Substitutions in a nanobody against a bacterial uridine/cytidine kinase

The target, bacterial uridine/cytidine kinase: MPLLIGIAGGSASGKTTLAHGLVHELGPERVLWLLQDSYYRELGGLTLEQRALHNFDHPDAFETPLLCRHLDELLAGGEVVVPEYDYTTHLRKHTGVRCQAREFILLDGILVLHEPELRARMGLKVYMDSEPRICLQRRIDRDTVYRARTEEEVIRQFTTQVEPMYRQYVEPSKQYADIVIADGTTKEKAVQDVLRRLSQ

The starting nanobody (both chains are numbered sequentially, without an antibody numbering scheme): QVQLQESGGGLVQAGGSLRLSCAASGTISNIQISGWYRQAPGKQREWVAGIDREGDIDYADFVKGRFTISRDNAKNTVFLQMNSLKPEDTAVYYCNRHRAGLTLDNSPWGKGTQVTVSS

The two are predicted to dock like this:
């Protein structure tokens, strides 16, 4: 029977690192890794400029009922077609990815623990607890060197969308976690903490 | 199907640098993480570095401070800048684009590029 593991936390909090470690330790063929962001709502009635101003860090940005239906099918051992999302146009593509259930399903997203319907389907709830100001500095250092974005653009998005949504919706969802991974925890220790809980 | 092609490998003396590239033949949607892996003879493939769809980056401890991952979305290319190379970095380096909904093994992989670091 498939087991759903939810991994939440702010951007740059180490969710990717934990998920990668789990894929390798559980066995790459045994793990299906899903993104909450694959389930952004369709915005096809809006212009590109309007879509670019949309707050994708708000809980309403996600088509959660669809994600829940897909998780129900996967937890029953079935198959779904996961939506494909184009981050440059902010539109759902017409194609999807055919996904088969695996023994482990990792659901990765900043707001996966915020939604009670998603939590109800999880066998384990993990929260990556990093301060968003620390994560912002990591992002500035990286994005200004490697991505042709200005520091001003990175800071403006953080202050107007990312941090407010983090404080209002992401950070409070920590209360629902079975495991809270503190900032500074090594990848190896974080993975072992999760594996220990899976064996119980 | 989208194909991945690594380039930039070769022979270098210890302390030297190499820059690997991984070009995709087309756009790949729903990528969780674009990553670099390596495999030395007789050893298991090990993760080196990754950059996710939001641009968040992480490194294996054994390369932290020496290697830098980056990407150019317009060219569908991911890079690995490798500085201060050591003989133990000798391996075949592979790139991967782990797609949502696929297992790691069923996601696209490149064919690999050899990196050899002489002492």
């Amino acid at each position: 029977m498939p087991l759903l593991i939810g991994i939440a936390g702010g951007s740059a909090s180490g969710k990717t690192t934990l998920a990668h470690g789990l894929v390798h330790e559980l066995g790459p063929e045994r793990v299906l890794w899903l993104l909450q962001d694959s389930y952004y709502r369709e915005l096809g009635g809006l212009t590109l400029e309007q879509r670019a101003l949309h707050n994708f860090d708000h809980p309403d940005a996600f088509e959660t009922p669809l994600l829940c239906r897909h998780l129900d099918e996967l937890l029953a051992g079935g198959e779904v077609v996961v939506p494909e999302y184009d981050y440059t146009t902010h539109l759902r593509k017409h194609t999807g990815v055919r996904c088969q259930a695996r023994e482990f399903i990792l659901l990765d997203g900043i707001l996966v623990l915020h939604e009670p319907e998603l939590r109800a389907r999880m066998g384990l709830k993990v929260y990556m607890d990093s301060e968003p100001r620390i994560c912002l500095q990591r992002r500035i250092d990286r994005d200004t060197v490697y991505r042709a974005r200005t520091e001003e653009e990175v800071i403006r998005q953080f202050t107007t969308q990312v941090e407010p949504m983090y404080r209002q919706y992401v950070e409070p969802s920590k209360q629902y976690a079975d495991i809270v991974i503190a900032d500074g925890t090594t990848k190896e220790k974080a993975v072992q903490d999760v594996l220990r809980r899976l064996s119980q | 199907q989208v194909q991945l092609q690594e380039s930039g490998g070769g022979l270098v003396q210890a302390g030297g640098s190499l820059r690997l590239s991984c070009a995709a033949s087309g756009t790949i949607s729903n990528i969780q993480i674009s990553g670099w892996y390596r495999q030395a003879p007789g050893k298991q493939r090990e993760w080196v570095a990754g950059i996710d769809r939001e641009g968040d980056i992480d490194y294996a401890d054994f390369v932290k401070g020496r290697f830098t991952i980056s990407r150019d979305n317009a060219k569908n290319t991911v890079f690995l800048q490798m500085n201060s190379l050591k003989p133990e970095d000798t391996a075949v380096y592979y790139c991967n684009r782990h797609r949502a909904g696929l297992t790691l093994d069923n996601s696209p992989w490149g064919k690999g590029t050899q990196v050899t670091v002489s002492s």

Every structure here is predicted, and every effect comes from scoring the modelled interface rather than from measurement.

The first step puts phenylalanine in place of Leu102 and isoleucine in place of Thr103, both in the binder's CDR3, and predicted binding is sharply reduced. Originally, Leu102 rests against target Val97 and Thr103 against target Arg102. The variant cannot be placed reliably, so any explanation, such as crowding by the larger ring, is a guess. The starting design remains the baseline.

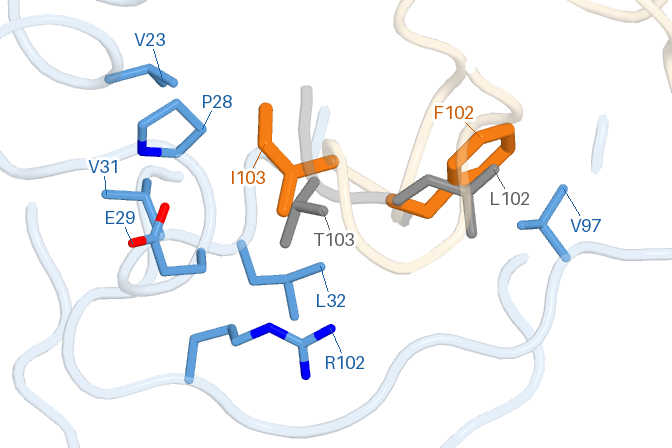
Phenylalanine at 102 and isoleucine at 103 near target Val97 and Arg102, with old side chains gray, new ones orange and target residues blue. Dashes in these pictures mark polar contacts in a single prediction; a bond that most other predictions lack is treated as absent in the text.

Next, CDR2 receives histidine in place of Arg53, arginine in place of Glu54 and glutamate in place of Asp58. Predicted affinity increases, and the pose shifts. His53 hydrogen-bonds to target Asp37, formerly Arg53's salt-bridge partner. Where Glu54 bonded to target Ser11, Arg54 forms salt bridges with target Asp37 and Asp57 and a hydrogen bond to Tyr40. Glu58 bonds to target Gly14 and Thr17, whereas the shorter aspartate only leaned on Thr17. Better charge pairing and longer reach may both contribute, and all three substitutions enter the baseline.

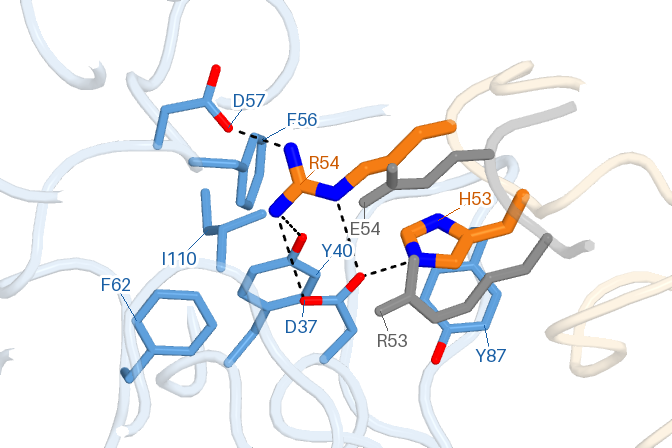
Histidine at 53 and arginine at 54 near target Asp37, Tyr40, Asp57 and Tyr87.

With glycine in place of the binder's Glu58, predicted binding is essentially unchanged. The hydrogen bonds to target Gly14 and Thr17 disappear, while binder Ile31 and Trp47 find contacts with target Leu35 and Lys187. These may compensate, or the lost bonds may be worth less than they appear. The baseline keeps Glu58.

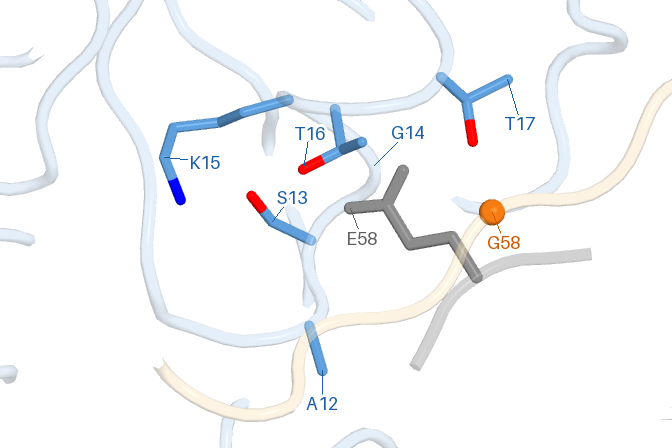
Glycine at 58 beside the target stretch from Ala12 to Thr17.

Lysine in place of Asp56 in CDR2, with serine in place of Gly101 in CDR3, comes out far behind in the prediction. Asp56 has a hydrogen bond to target Ser11 and a salt bridge to Arg139, while Gly101 skims the target strands around Trp33 and Val97. No dependable pose emerges. Lysine could be repelled by that arginine, but the serine may also matter.

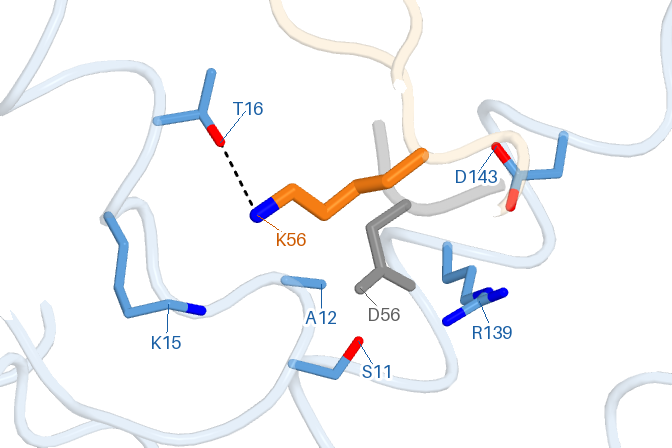
Lysine at 56 near target Ser11, Ala12 and Arg139.

A variant with aspartate in place of the binder's Arg54 is predicted to bind more weakly. The backbone hydrogen bond to target Arg142 survives, but the links to target Asp37, Asp57 and Tyr40 do not. This isolated charge reversal suggests that the acidic patch favors a long, positive side chain, so Arg54 stays.

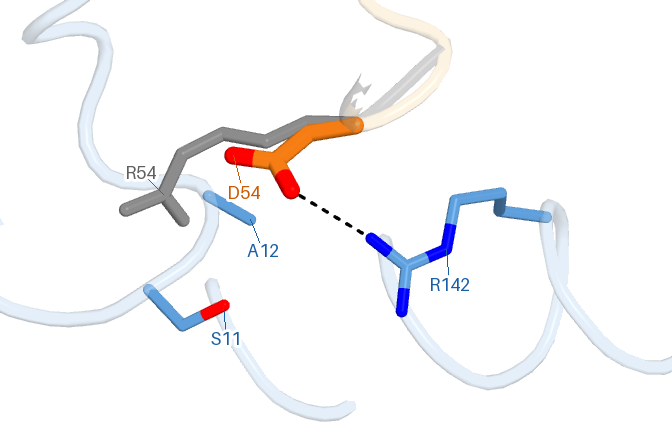
Aspartate at 54 with target Ser11, Ala12 and Arg142, the old binder overlaid on the new pose.

In CDR3, the following step puts aspartate in place of Ala100, isoleucine in place of Leu102 and glycine in place of Leu104. The result is inferior by the score. Like alanine, Asp100 makes only glancing contact, and Ile102 retains target Val97 while adding Cys99. Gly104 gives up leucine's packing against target His20 and Val23. That loss, or an unpaired charge near target Leu35 and Val97, could account for the decline.

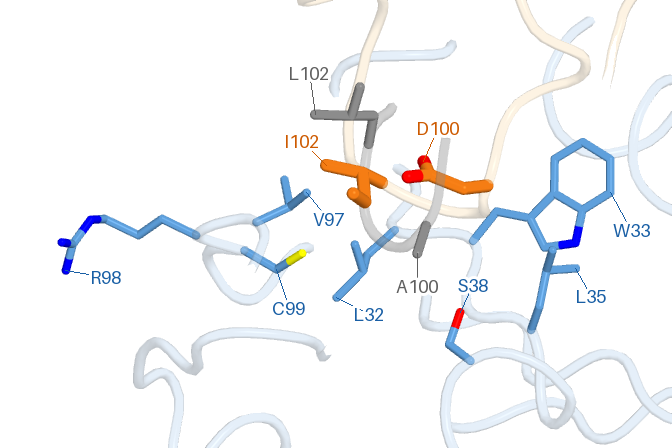
Aspartate at 100 and isoleucine at 102 near target Leu35, Val97 and Cys99.

Predicted affinity decreases with valine in place of Ser29 in CDR1. Serine hydrogen-bonds to target Asp86 and pairs its backbone with that of Tyr87, whereas valine merely lies against Asp86. A small polar residue seems better suited to this target loop than a branched hydrophobic one, and serine is retained.

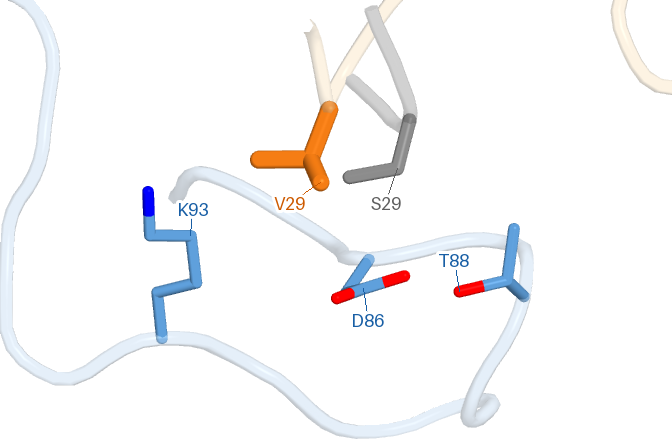
Valine at 29 near target Asp86, Thr88 and Lys93.

Methionine in place of His53 and tyrosine in place of Gly55, both in CDR2, leave predicted binding greatly reduced. Met53 still touches target Asp37 and Tyr87 but lacks histidine's hydrogen bond to Asp37. Tyr55 meets target Arg147 and loses glycine's backbone bond to Arg142. The missing bonds or the added bulk may be responsible, and neither substitution is kept.

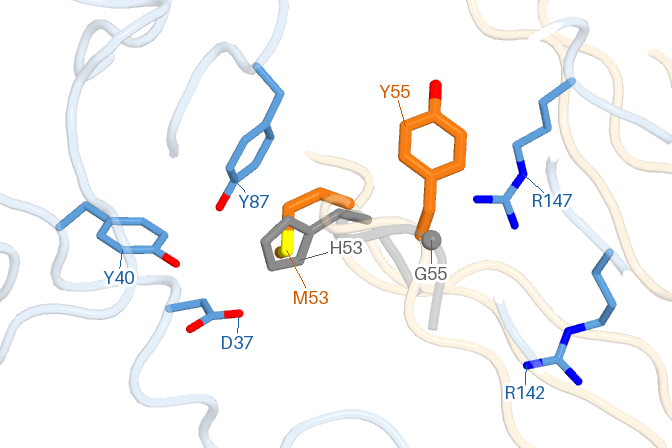
Methionine at 53 and tyrosine at 55 with target Asp37, Tyr87, Arg142 and Arg147.

The binder next takes glutamate in place of Asp56 and isoleucine in place of Leu104, and comes out behind in the prediction. Glu56 preserves the salt bridge to target Arg139 but loses the hydrogen bond to Ser11. Ile104 keeps target Val23 and trades His20 for Trp33. Charge and hydrophobicity are conserved, so side-chain shape probably matters at one or both positions.

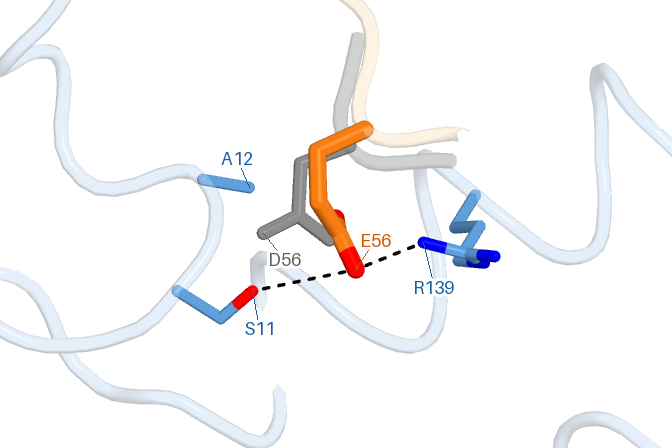
Glutamate at 56 beside target Ser11, Ala12 and Arg139.

Arginine in place of Ser29, isoleucine in place of Arg54 and leucine in place of Asp56 give a binder that is far inferior by the score. The old side chains engage target Asp86, the Asp37 and Asp57 patch, and Arg139, respectively. The variant has no trustworthy pose, plausibly because hydrophobic residues cannot replace the CDR2 salt bridges, although Arg29 may contribute.

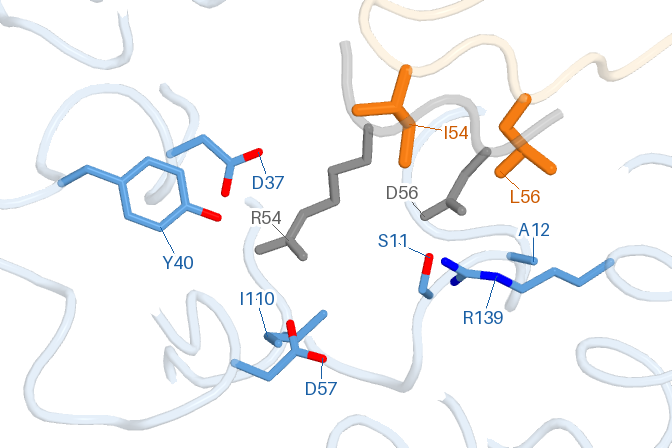
Isoleucine at 54 and leucine at 56 near target Ser11, Asp37, Asp57 and Arg139.

Another step places arginine in place of Ile31 and isoleucine in place of Gln32 in CDR1, with tyrosine in place of Gly55 in CDR2. Predicted affinity decreases steeply. In the baseline, Ile31 grazes target Tyr87, Gln32 hydrogen-bonds to target Ser38 and Tyr87, and Gly55 bonds to target Arg142. The variant's placement is too uncertain to interpret. Tyr55 has now appeared in two large losses, though never alone.

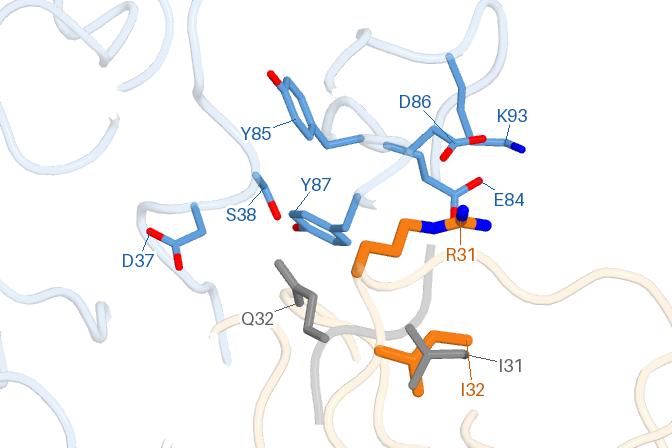
Arginine at 31 and isoleucine at 32 near target Asp37, Ser38 and Tyr87, the variant overlaid on the earlier pose.

Valine in place of Ile57 in CDR2 and aspartate in place of Gly101 in CDR3 leave the design about level by the score. The smaller Val57 loosens the contact with target Arg142, while Asp101 gains a salt bridge to target Arg102. The pose shifts and CDR1 loses hydrogen bonds, so gains and losses may cancel. The baseline is unchanged.

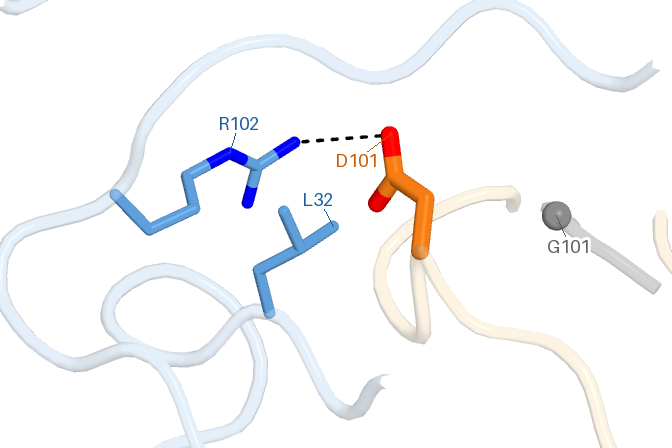
Aspartate at 101 with target Leu32 and Arg102, the old binder overlaid on the new pose.

With glutamine in place of Glu58, the nanobody is predicted to bind much more weakly. Glutamine still hydrogen-bonds to target Thr17 but loses the contacts with Gly14 and Thr16. Backbone amides often welcome a carboxylate, yet glycine is also uncharged and was tolerated here. The contacts do not explain that difference.

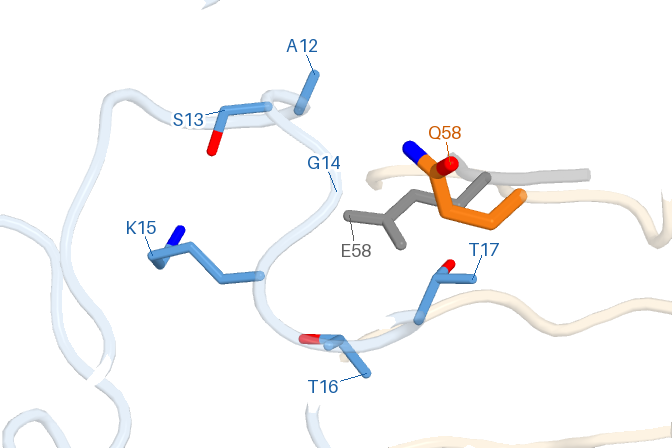
Glutamine at 58 near target Gly14, Thr16 and Thr17.

Serine in place of Thr27, arginine in place of Gly55 and tryptophan in place of Gly101 touch all three binder loops, and predicted binding is markedly reduced. Position 27 loses its faint contact with target Lys93. Arg55 pairs with target Asp143 but sits near the like-charged Arg149, and Trp101 presses against target Val82, Val97 and Cys99. The pose shifts, perhaps to accommodate large side chains where glycines stood.

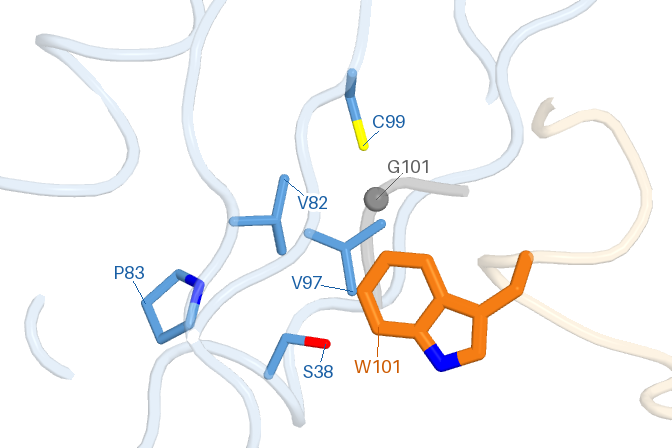
Tryptophan at 101 near target Val82, Val97 and Cys99, the old binder overlaid on the new pose.

Proline in place of Ala100 in CDR3 is predicted to bind more tightly. Alanine only brushes the target, whereas proline settles against target Leu35. In CDR1, Ile31 gains contacts with target Leu35 and Asp37, and Ile28 gains a backbone bond to target Tyr87, although Gln32 loses its hydrogen bonds. The nonpolar ring probably suits this surface and may also stiffen the loop. Pro100 joins the baseline.

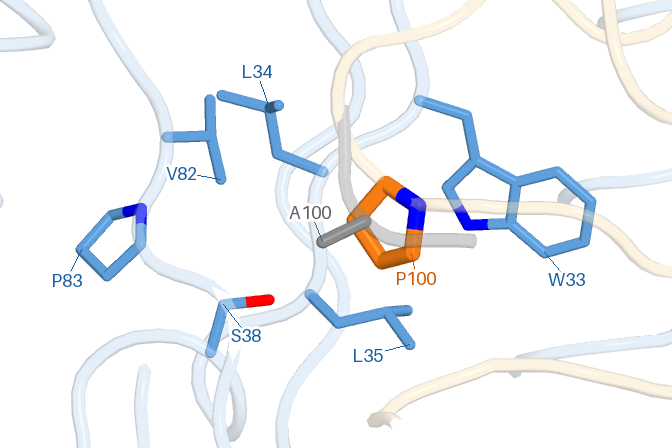
Proline at 100 near target Trp33, Leu35 and Val82.

On this baseline, valine in place of Ser29 and lysine in place of Leu104 come out far behind in the prediction. Ser29 had bonded to target Asp86 and Tyr87, and Leu104 had covered target Val23. In the shifted pose, neither new residue holds a consistent contact. Valine was already unfavorable alone, and a charge facing Val23 may add to the cost.

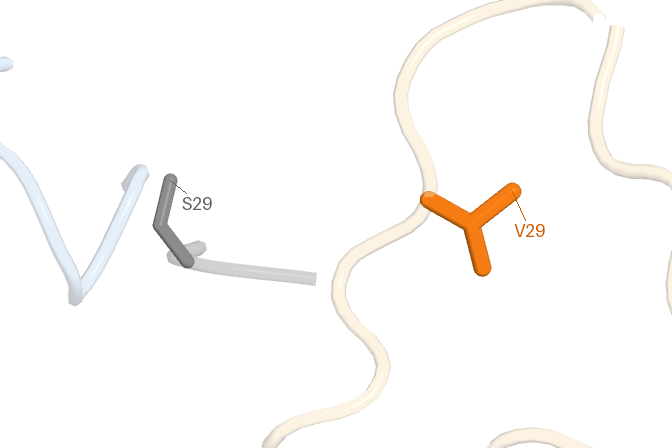
Valine at 29, with the old binder overlaid on the new pose and no target residue near enough to draw.

Tyrosine in place of Ile28 and serine in place of Asn30, both in CDR1, are superior by the score. The backbone bond from position 28 moves from target Tyr87 to Lys93. Asn30 had bonded to target Glu84 and Lys93, while Ser30 pairs backbone to backbone with target Tyr85. Binder Ser29 also switches to the Tyr85 backbone. The loop seems to find a better alignment, though neither substitution can be credited alone. Both are carried forward.

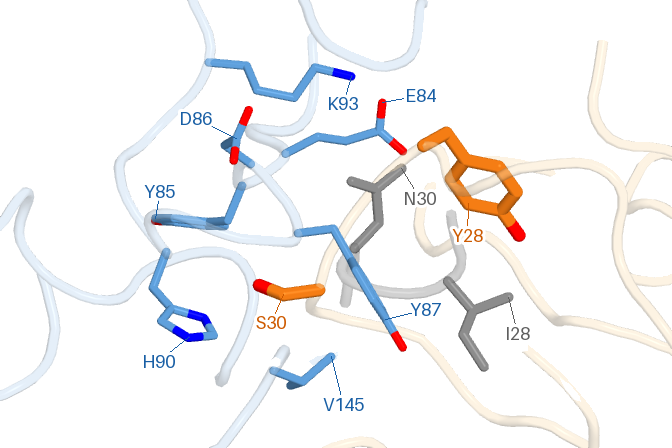
Tyrosine at 28 and serine at 30 near target Glu84, Tyr85, Tyr87 and Lys93.

When the binder has histidine in place of Arg54, isoleucine in place of Asp56 and alanine in place of Arg99, predicted affinity decreases greatly. His54 hydrogen-bonds to target Asp37 and Tyr40 but lacks arginine's salt bridges. Ile56 loses the hydrogen bond to target Ala12, and Ala99 loses the salt bridge to target Glu84. Removing so much charge pairing is the likely cause, and the baseline stands.

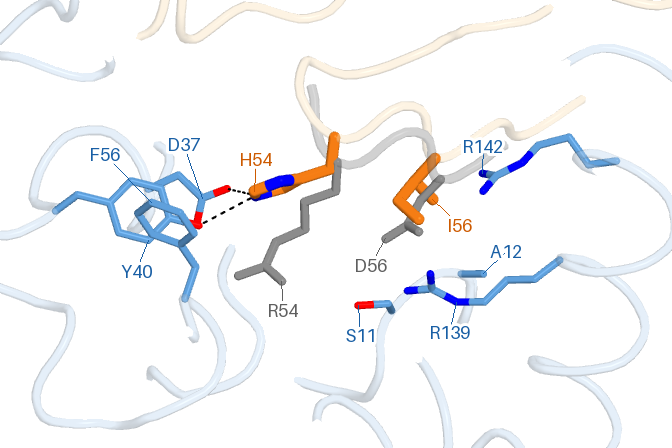
Histidine at 54 and isoleucine at 56 near target Ala12, Asp37 and Tyr40.

The best design overall carries Tyr28, Ser30, His53, Arg54, Glu58 and Pro100. It has a confidently modelled interface and is far superior to the start by the score.

Its sequence: QVQLQESGGGLVQAGGSLRLSCAASGTYSSIQISGWYRQAPGKQREWVAGIDHRGDIEYADFVKGRFTISRDNAKNTVFLQMNSLKPEDTAVYYCNRHRPGLTLDNSPWGKGTQVTVSS

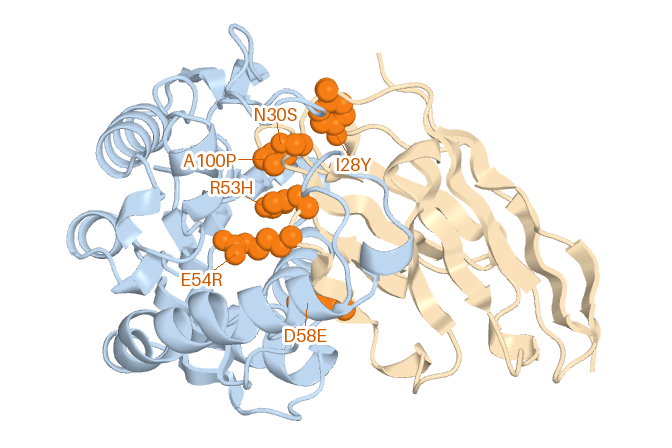
The final complex, with the target pale blue, the binder pale orange and side chains that differ from the start as orange spheres.

For this target, the predictions favor a polar CDR2, above all arginine at 54 facing target Asp37 and Asp57. Histidine at 53 bonds to the same Asp37, and aspartate at 56 fits beside target Ser11 and Ala12, though neither was tested alone. Position 58 accepts glutamate or glycine near target Gly14 and Thr17, but fares badly with glutamine.

In CDR1, they favor serines at 29 and 30 along the backbone of target Tyr85, together with tyrosine at 28. In CDR3, proline at 100 against target Leu35 has the clearest support. Leucines at 102 and 104 cover target Val97 and Val23, and arginine at 99 pairs with target Glu84. The predictions argue against aspartate at 54 and valine at 29 and, on evidence from combined substitutions only, against bulk at 55, loss of the charge at 56 and replacement of Leu104.